The target is a thioesterase from Rhodobacterales, a member of a class of enzymes that hydrolyze thioester bonds. The sequence used here may be just one domain of the protein.

Target sequence: MVETDYGLPDSAGLVCWTGQVGPGDIDENGHMNVRSYDRVLEEADMAFFYTMGWTPEYPQVERKGFFRVEKHVRYQSELLLDAPLVATAWLIATDLKRFQLFFQLWHAQTRARAATMETLLLHMDLTSRRPAAMPQGPMAQNWTALQDLQDGVPVPQGIGRKVSFHKQD

The site draws on several parts of the target chain. They include the N-terminal stretch from E3 to V15, the segment from Y50 to T55, and a largely helical run from P138 to V153. Strand residues T18 and V86 and loop residues A108, Q109 and R111 also belong to it.

The binder is a 63-residue minibinder with three helices, and at the outset it has no reliable placement on the target.

Starting sequence: MANRLGSPENYEGFFSLLARFKAAGNEEKVKKARAHLRDKPGFSDEEIEEYLEEAEKKLKEKR

A model of the two together, with the target as the first chain:
């Protein structure tokens, strides 16, 4: 009778999104379709940025923004209707101008990792249209805090993989 | 009571990390996480203990 926390490995990182596979997410074979994996991962990405202090006013007031420049998604297992889901974010690296992130989508009950999304983002000055370091403030401090909290925690498996049918290290 | 950026739900991940570090005995990271939650989102000590207790409860239920 125990619905627990997420029971995820330390390498999962920061929990940023929870949900469930719904009827609209299922293909004709009864499995979650690729579009729904992508939607969930993008929702997790957005939720993570809110957790880090981003708001819709940021680009309007500060004239700064985040541009996603690379994304690599891997689909590792099938998900069925009603599967409870959790997404986590791992900060691979940042210098407050460039941000490498690793999102992991988990079946919350079995703890199987169903998908990953590795991303690269740039912080942009929207007036100059150039990459720029994030200004000092609460959002920058959240990124620094997350980086400090992750220091010494085991790194998740699967970062840096490329599209290939050959074994990768 | 709560005059801070975002809701407690937006910081659930940080409370989960705090609980996991506490369970692991990592006092240094516990102090860092607590300080961060107090300074920027502005959680009171009472709120931090409340949400930490909920996160710890979830973590213990996994065992």
């Amino acid at each position: 009778m125990v619905e627990t926390d997420y029971g995820l490995p330390d390498s999962a990182g920061l929990v940023c999104w929870t949900g469930q596979v719904g009827p609209g997410d299922i293909d004709e074979n009864g499995h979650m379709n690729v579009r729904s994996y992508d939607r969930v991962l993008e929702e997790a990405d957005m939720a993570f940025f809110y957790t880090m202090g981003w708001t819709p006013e940021y680009p309007q007031v500060e004239r700064k923004g985040f541009f996603r420049v690379e994304k690599h998604v891997r689909y590792q297992s099938e998900l069925l209707l009603d599967a409870p889901l959790v997404a986590t974010a791992w900060l691979i690296a940042t210098d407050l101008k460039r941000f490498q992130l690793f999102f992991q989508l988990w079946h919350a009950q079995t703890r199987a990792r169903a998908a990953t999304m590795e991303t690269l983002l740039l912080h942009m000055d929207l007036t100059s249209r150039r990459p720029a370091a994030m200004p000092q403030g609460p959002m920058a401090q959240n990124w620094t805090a997350l980086q400090d909290l992750q220091d010494g925690v085991p790194v998740p498996q699967g970062i840096g993989r490329k599209v290939s049918f050959h074994k990768q290290d | 009571m709560a005059n801070r950026l975002g809701s407690p739900e937006n910081y659930e991940g940080f409370f989960s990390l705090l609980a996991r570090f506490k369970a692991a005995g990592n006092e240094e990271k516990v102090k860092k996480a607590r300080a961060h939650l107090r300074d920027k989102p502005g959680f009171s000590d009472e709120e931090i203990e409340e949400y930490l207790e909920e996160a710890e409860k979830k973590l213990k239920e996994k065992r």

All structures here are computer models, and every effect on binding is a prediction drawn from those models, not a measurement. Each variant carries one or two swaps and is compared with the baseline, the best design up to that point.

## Variant 1: G13K and K62V

Pairing G13K in the binder's helix 1 with K62V in helix 3 decreases predicted affinity. One swap puts a long, charged side chain where there was none, and the other trades a lysine for a β-branched residue that tends to suit helices less well. Neither the starting design nor the variant docks convincingly, so contacts offer no explanation and the two effects cannot be separated. Both swaps are dropped.

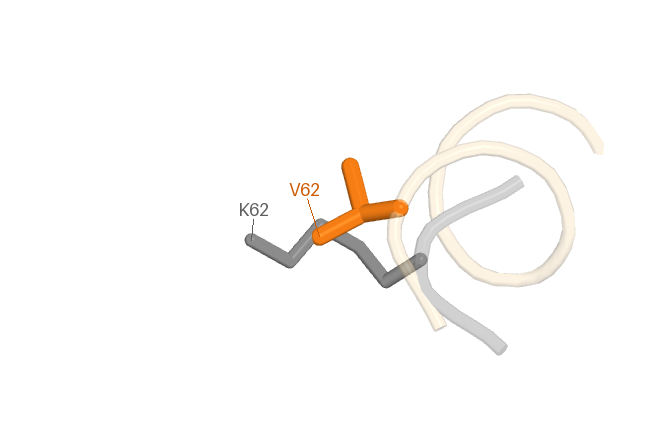
K62V, with the old binder laid onto the new pose; close-ups show the old side chain in gray, the new one in orange and target residues in blue, though none is near enough to draw here. In every panel, a dashed line is a polar contact in that particular model; the text goes by what most predictions agree on, which may be fewer bonds.

## Variant 2: R20S

R20S, in helix 1, is expected to hurt. Serine gives up the reach and positive charge of arginine and is a poorer helix former. The binder's placement is uncertain both before and after, so no particular lost contact can be blamed. The baseline keeps R20.

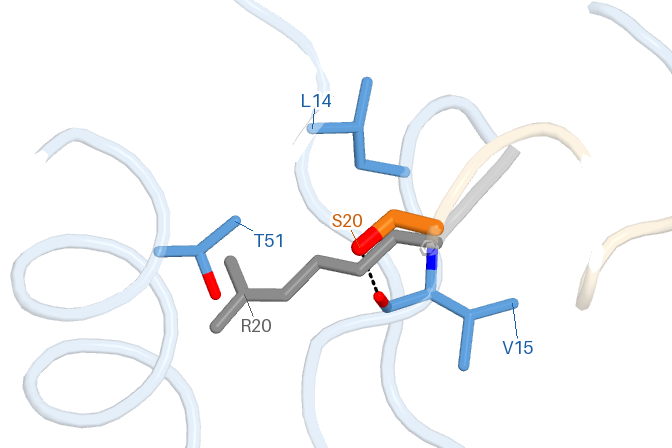
R20S, with the old binder laid onto the new pose, near target L14, V15 and T51.

## Variant 3: R20Y

With R20Y, predicted affinity decreases, and there is still no dependable pose to inspect. Since a small polar residue and a large aromatic one both fall short of arginine, bulk alone does not seem to be what this position needs. Charge or flexible reach may matter, though that is only an inference. The starting design remains the baseline.

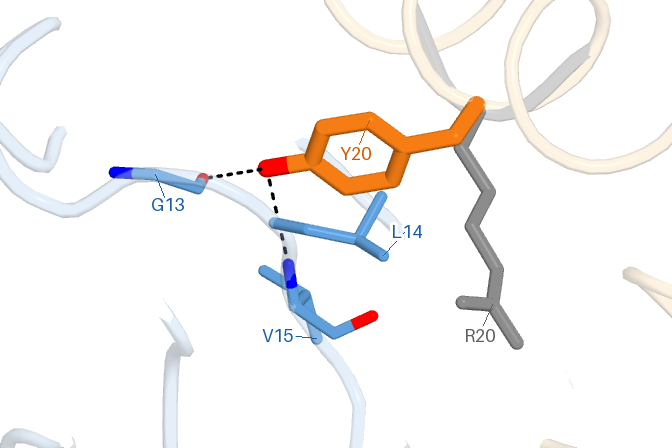
R20Y, with the old binder laid onto the new pose, near target G13, L14 and V15.

## Variant 4: K60R

K60R, in helix 3, is expected to help. The swap keeps the positive charge but spreads it over a flat guanidinium group. The binder now settles into a pose that can be interpreted, yet R60 itself makes no consistent contact with the target. Any benefit may be indirect, perhaps through the stability or positioning of helix 3. K60R is carried into the new baseline.

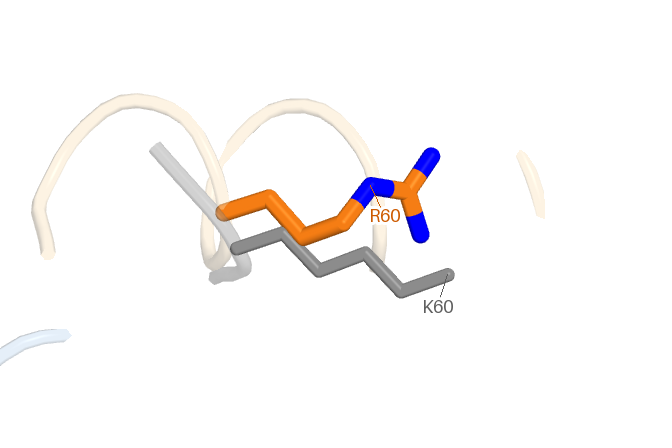
K60R, with no target residue near enough to be drawn.

## Variant 5: G13E and K62Y

Together, G13E and K62Y sharply decrease predicted affinity. In the baseline, binder G13 grazes target L14 and V15, while binder K62 rests against target D5 and forms a backbone hydrogen bond with target R111. The variant has no reliable pose.

A glutamate could crowd those nonpolar neighbors and bring an unwelcome charge, which would also fit the poor result with lysine at position 13. Both glycine swaps come with a change at position 62, however, so the cause stays open. The baseline is unchanged.

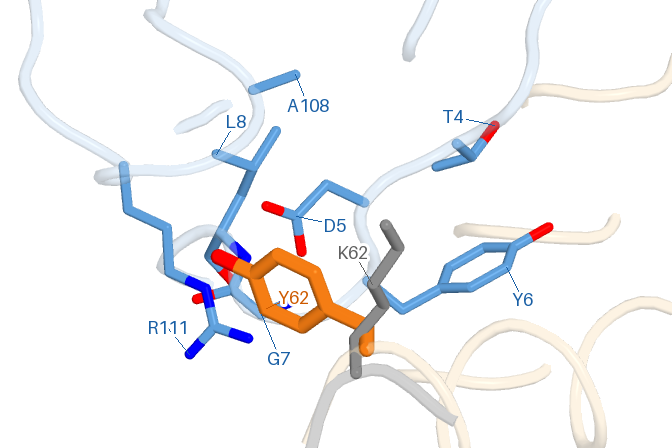
K62Y, with the variant laid onto the earlier design's pose, among target residues including D5, Y6, A108 and R111.

## Variant 6: M1T and H36R

The combination of M1T and H36R is expected to hurt badly. Binder M1, at the start of the chain, has no lasting contact with the target. Binder H36, in helix 2, hydrogen-bonds to target N142 and lies against N142 and A145. After the swaps, the binder can no longer be placed with confidence.

H36R is the likelier cause, although it is not tested alone. A compact imidazole can pack and hydrogen-bond at short range, whereas arginine may overshoot the same partners. Neither swap is kept.

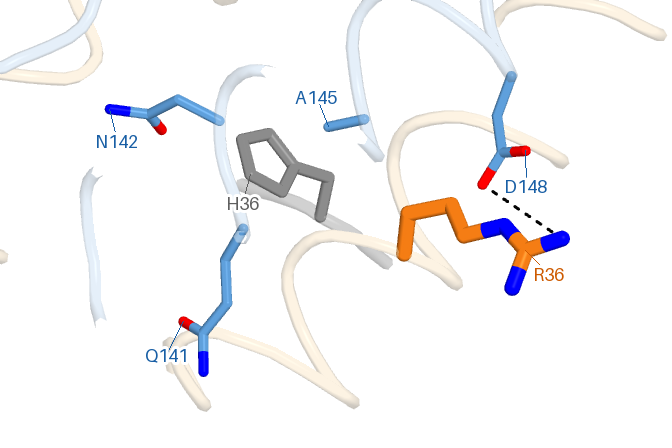
H36R beside target Q141, N142, A145 and D148.

## Variant 7: G6K and F21Y

Predicted affinity decreases when G6K and F21Y are made together. Binder G6 sits in a loop with no regular target contact, while F21 in helix 1 leans on target L149 and V153. The variant's pose is uncertain.

Tyrosine would bring a hydroxyl to a nonpolar contact, possibly with nothing to hydrogen-bond to. Losing the glycine could also restrict the loop, so either swap may be responsible. Both are set aside.

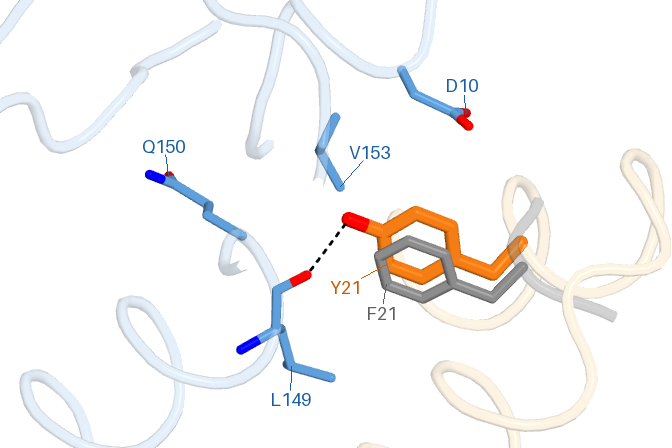
F21Y near target D10, L149, Q150 and V153.

## Variant 8: S7T and F14Y

S7T with F14Y brings a large decrease in predicted affinity. Binder S7 is a loop residue with no persistent target contact. Binder F14, in helix 1, nestles among target L14, M52, L146 and L149, a distinctly hydrophobic patch. The variant loses its well-defined placement.

Burying a hydroxyl among leucines and a methionine costs its hydrogen bonds to water and demands extra room. That makes F14Y the natural suspect, though a contribution from S7T cannot be excluded. The baseline stands.

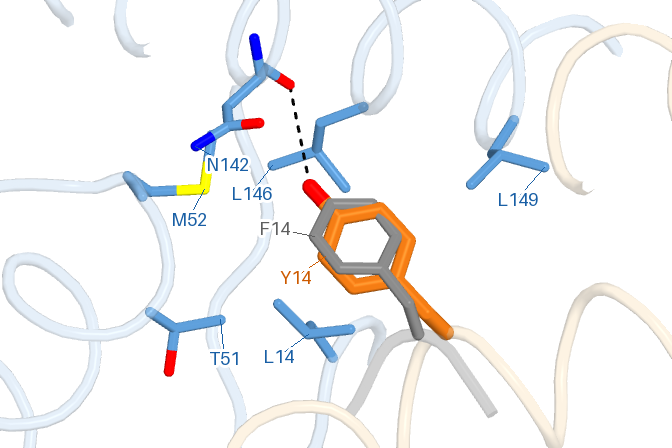
F14Y among target L14, T51, M52, N142, L146 and L149.

## Variant 9: K40N

K40N, in the loop after helix 2, increases predicted affinity. The old lysine simply lies against target Q141. The asparagine keeps that contact, adds packing against target P138, and hydrogen-bonds to both the P138 backbone and target N142.

A short amide can donate and accept hydrogen bonds with little flexibility to give up, which plausibly suits this polar, uncharged patch better than a long lysine does. Because the swap is made alone, the gain can be assigned to it. K40N joins K60R in the baseline.

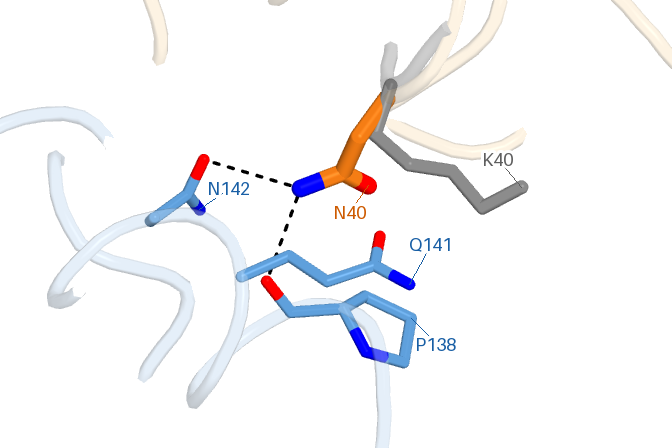
K40N beside target P138, Q141 and N142.

## Variant 10: K29Y

K29Y, in helix 2, is expected to hurt considerably. Binder K29 hydrogen-bonds to the backbone of target D148, L149 and D151 and also packs against L149. With tyrosine there, no trustworthy pose remains.

These target residues lie where a helix gives way to a loop, a place where backbone carbonyls are typically left exposed. Lysine's ammonium group can donate to several at once, so it probably acts as a cap for the helix end. A rigid ring with a single hydroxyl is ill-equipped for that job. K29 stays.

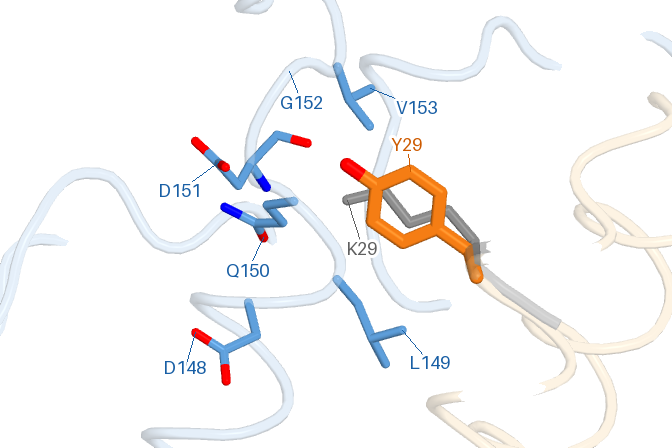
K29Y, with the variant laid onto the earlier design's pose, near target D148, L149, D151 and their neighbors.

## Variant 11: N10Q and K62L

N10Q and K62L together produce a large increase in predicted affinity. In helix 1, binder N10 only brushes target Y50 and T51, whereas Q10, longer by one methylene, packs against Y50 and hydrogen-bonds to its backbone. In helix 3, binder K62 by now just skims target A108, whereas L62 settles against target T18 and V86. Leucine is a good helix former and a reasonable match for the methyl groups of those strand residues.

Other contacts appear too: binder R20 meets target L8, and binder R60 meets target Y6. Binder R63 also comes close to target R111, a potentially unfavorable pairing of positive charges. The gain could come from either swap or from the wider adjustment, so the credit belongs to the pair. Both enter the baseline.

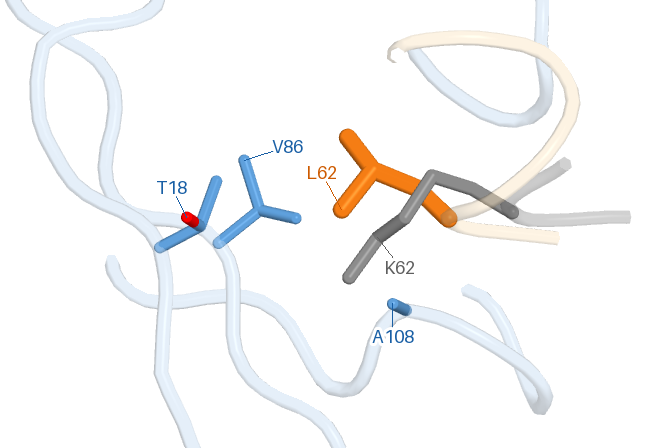
K62L, with the old binder laid onto the new pose, beside target T18, V86 and A108.

## Variant 12: A2L

A2L leaves predicted affinity about the same. Neither alanine nor leucine at this position in the binder's N-terminal loop holds a contact with the target. The extra hydrophobic surface apparently finds nothing to rest on, and the swap is not adopted.

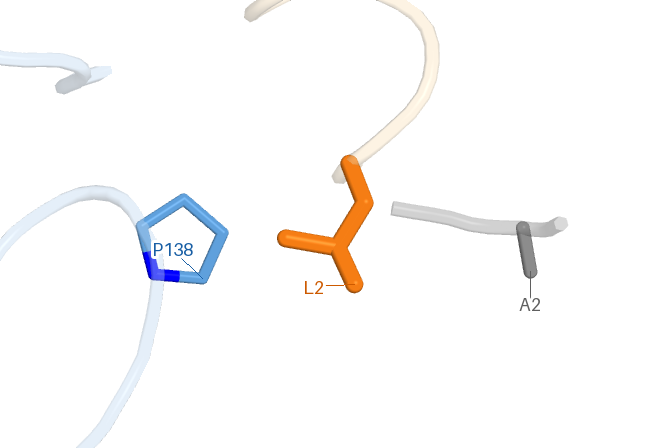
A2L, with the old binder laid onto the new pose, near target P138.

## Variant 13: K57E

Reversing a charge in helix 3 with K57E is expected to make little difference. Neither side chain engages the target in a sustained way. Elsewhere, binder L5 loses its packing against target P138 with no clear penalty, which suggests that this contact is a minor one. The baseline keeps K57.

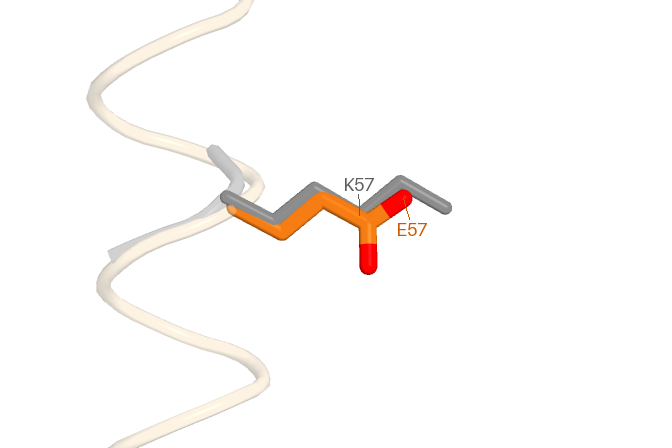
K57E, with no target residue within drawing range.

## Variant 14: K31E

Predicted affinity is essentially unchanged by K31E in helix 2. Although it is close in sequence to binder K29, position 31 has no stable target contact with either charge. Residues two apart point to roughly opposite sides of a helix, which probably accounts for the tolerance. The swap is not carried forward.

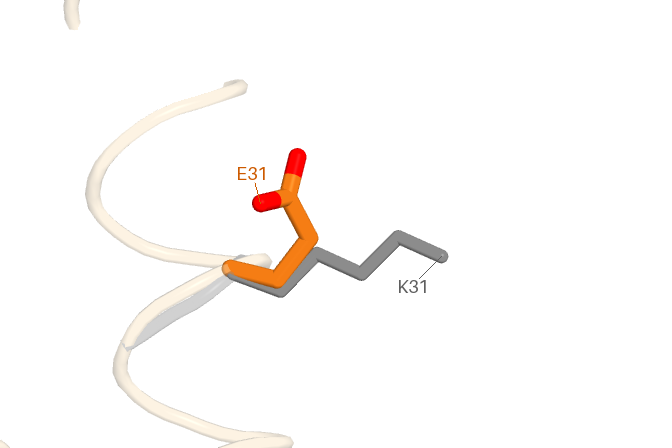
K31E, with no target residue close enough to appear.

## Variant 15: N3T

N3T is expected neither to help nor to hurt appreciably. One small polar residue replaces another in the binder's N-terminal loop, and neither keeps in touch with the target. As with position 2, this part of the chain seems to offer little leverage. The baseline holds.

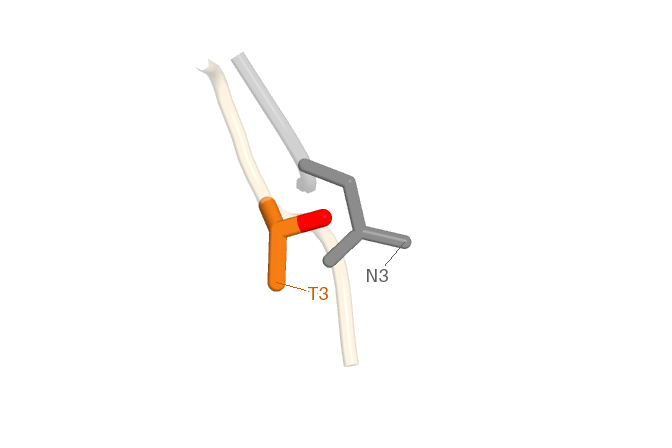
N3T, with no target residue near enough to show.

## Variant 16: E56S

For E56S, in helix 3, predicted affinity decreases steeply. Both glutamate and serine make only glancing contact with target Y6, so the direct contact does not explain the result. The visible losses lie elsewhere: binder R20 comes away from target L8, and binder R63 from target Y6.

One possibility is that E56 helps organize this side of the binder, perhaps by balancing nearby positive charges. The swap is discarded.

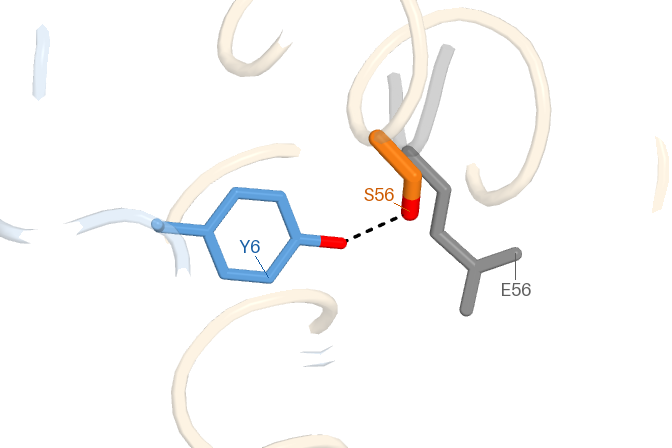
E56S beside target Y6.

## Variant 17: E56L

E56L is expected to hurt substantially. The leucine loses even the light touch that glutamate has with target Y6. Binder R20 no longer packs against target Y6 or L8, and binder A23 leaves target T4. A new contact between binder R63 and target D5 does not appear to compensate.

Leucine favors helices, so poor helix propensity cannot explain both swaps at position 56. What they share is the loss of the carboxylate and a loosening of R20's contacts, which suggests an indirect supporting role for the glutamate. E56 is retained.

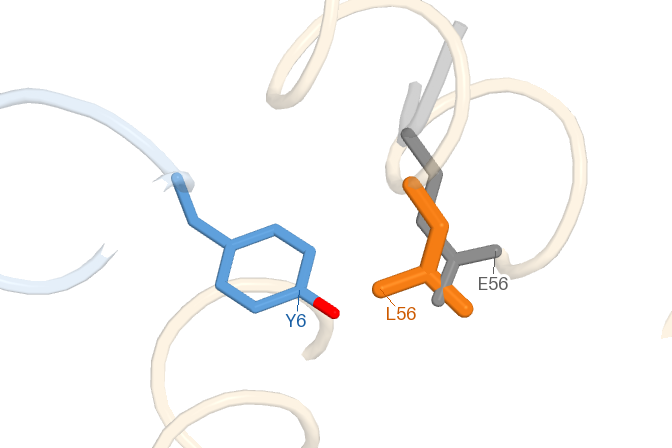
E56L beside target Y6.

## Variant 18: K29E

K29E causes a marked decrease in predicted affinity. The glutamate still packs against target L149, but the hydrogen bonds to the backbone of target D148, L149 and D151 are gone. Binder K32 picks up a bond to the D148 backbone and some packing on L149, without rescuing the design. Farther off, binder R20 loses target L8, and binder R63 moves away from target Y6 and R111.

A carboxylate cannot donate to backbone carbonyls, and it may be repelled by the target's aspartates. Taken with K29Y, this points to the positively charged donor as the valuable part of lysine, with packing alone insufficient. The baseline is kept.

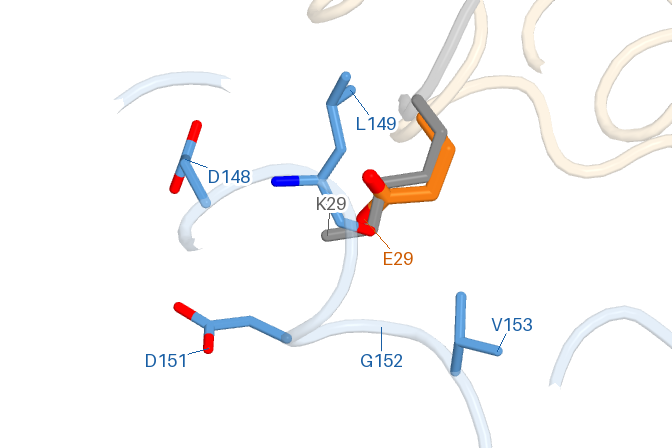
K29E near target D148, L149, D151, G152 and V153.

## Variant 19: L59F

L59F, in helix 3, is expected to hurt a great deal. Binder L59 packs against the ring of target Y6, while the phenylalanine lies against target D5 instead, a poorer partner for a nonpolar group. Binder R60 also loses Y6, and binder R20 loses its hydrogen bond to the backbone of target P9.

The larger, flatter side chain seems not to fit the space leucine occupies, and it may displace the target's N-terminal stretch relative to the binder. The swap is dropped.

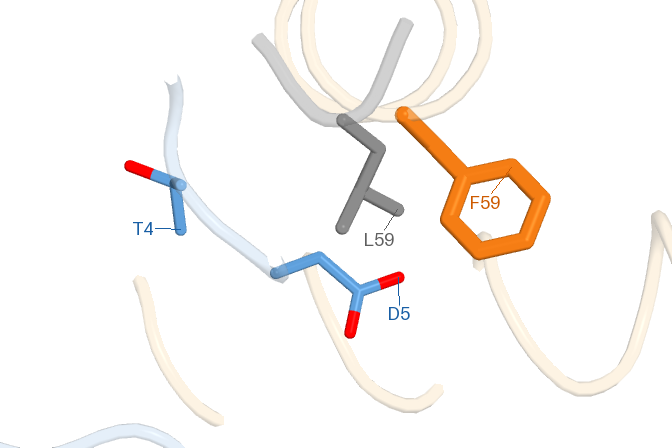
L59F, with the old binder laid onto the new pose, near target T4 and D5.

## The best design

The best design is variant 11, which differs from the start by N10Q, K40N, K60R and K62L. Its predicted affinity is much higher than that of the starting design, and its interface is modelled with confidence.

Final sequence: MANRLGSPEQYEGFFSLLARFKAAGNEEKVKKARAHLRDNPGFSDEEIEEYLEEAEKKLRELR

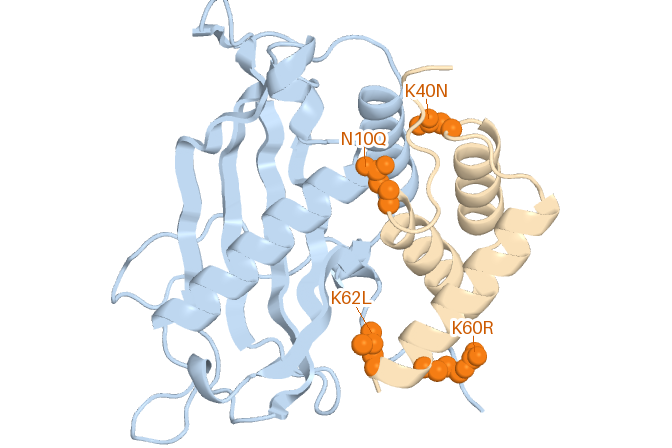
The whole final complex, with the target in pale blue, the binder in pale orange and the side chains that differ from the start as orange spheres.

## What this target wants from a binder

The predictions favor a nonpolar center with well-placed hydrogen bonds around it. In the final model, binder F14 lies against target L14, T51, M52, N142 and L149, and binder L17, F21 and A33 also gather on L149. Phenylalanine looks preferable to tyrosine at 14 and 21, although each was changed only alongside a second swap.

Around this center, the models favor lysine at binder position 29 to meet the backbone of target D148, L149 and D151. Target N142 draws compact hydrogen-bonding partners in binder H36 and N40, along with Y11, and N40 also reaches the P138 backbone. Glutamine at binder position 10, against target Y50, and leucine at 62, against target T18 and V86, are favored as a pair.

Along the target's N-terminal stretch, the preference is for arginine at binder position 20, which packs on target Y6 and L8 and hydrogen-bonds to the backbone of target P9 and G13. Binder L59 and R60 also lie against Y6, and E56 appears important despite its slight direct contact.

The predictions argue against tyrosine or glutamate at binder position 29, serine or leucine at 56, phenylalanine at 59, and serine or tyrosine at 20. With less certainty, they also disfavor charged residues at 13 and arginine at 36. The swaps tried at 2, 3, 31 and 57, which hold no lasting target contact, leave predicted affinity about where it is.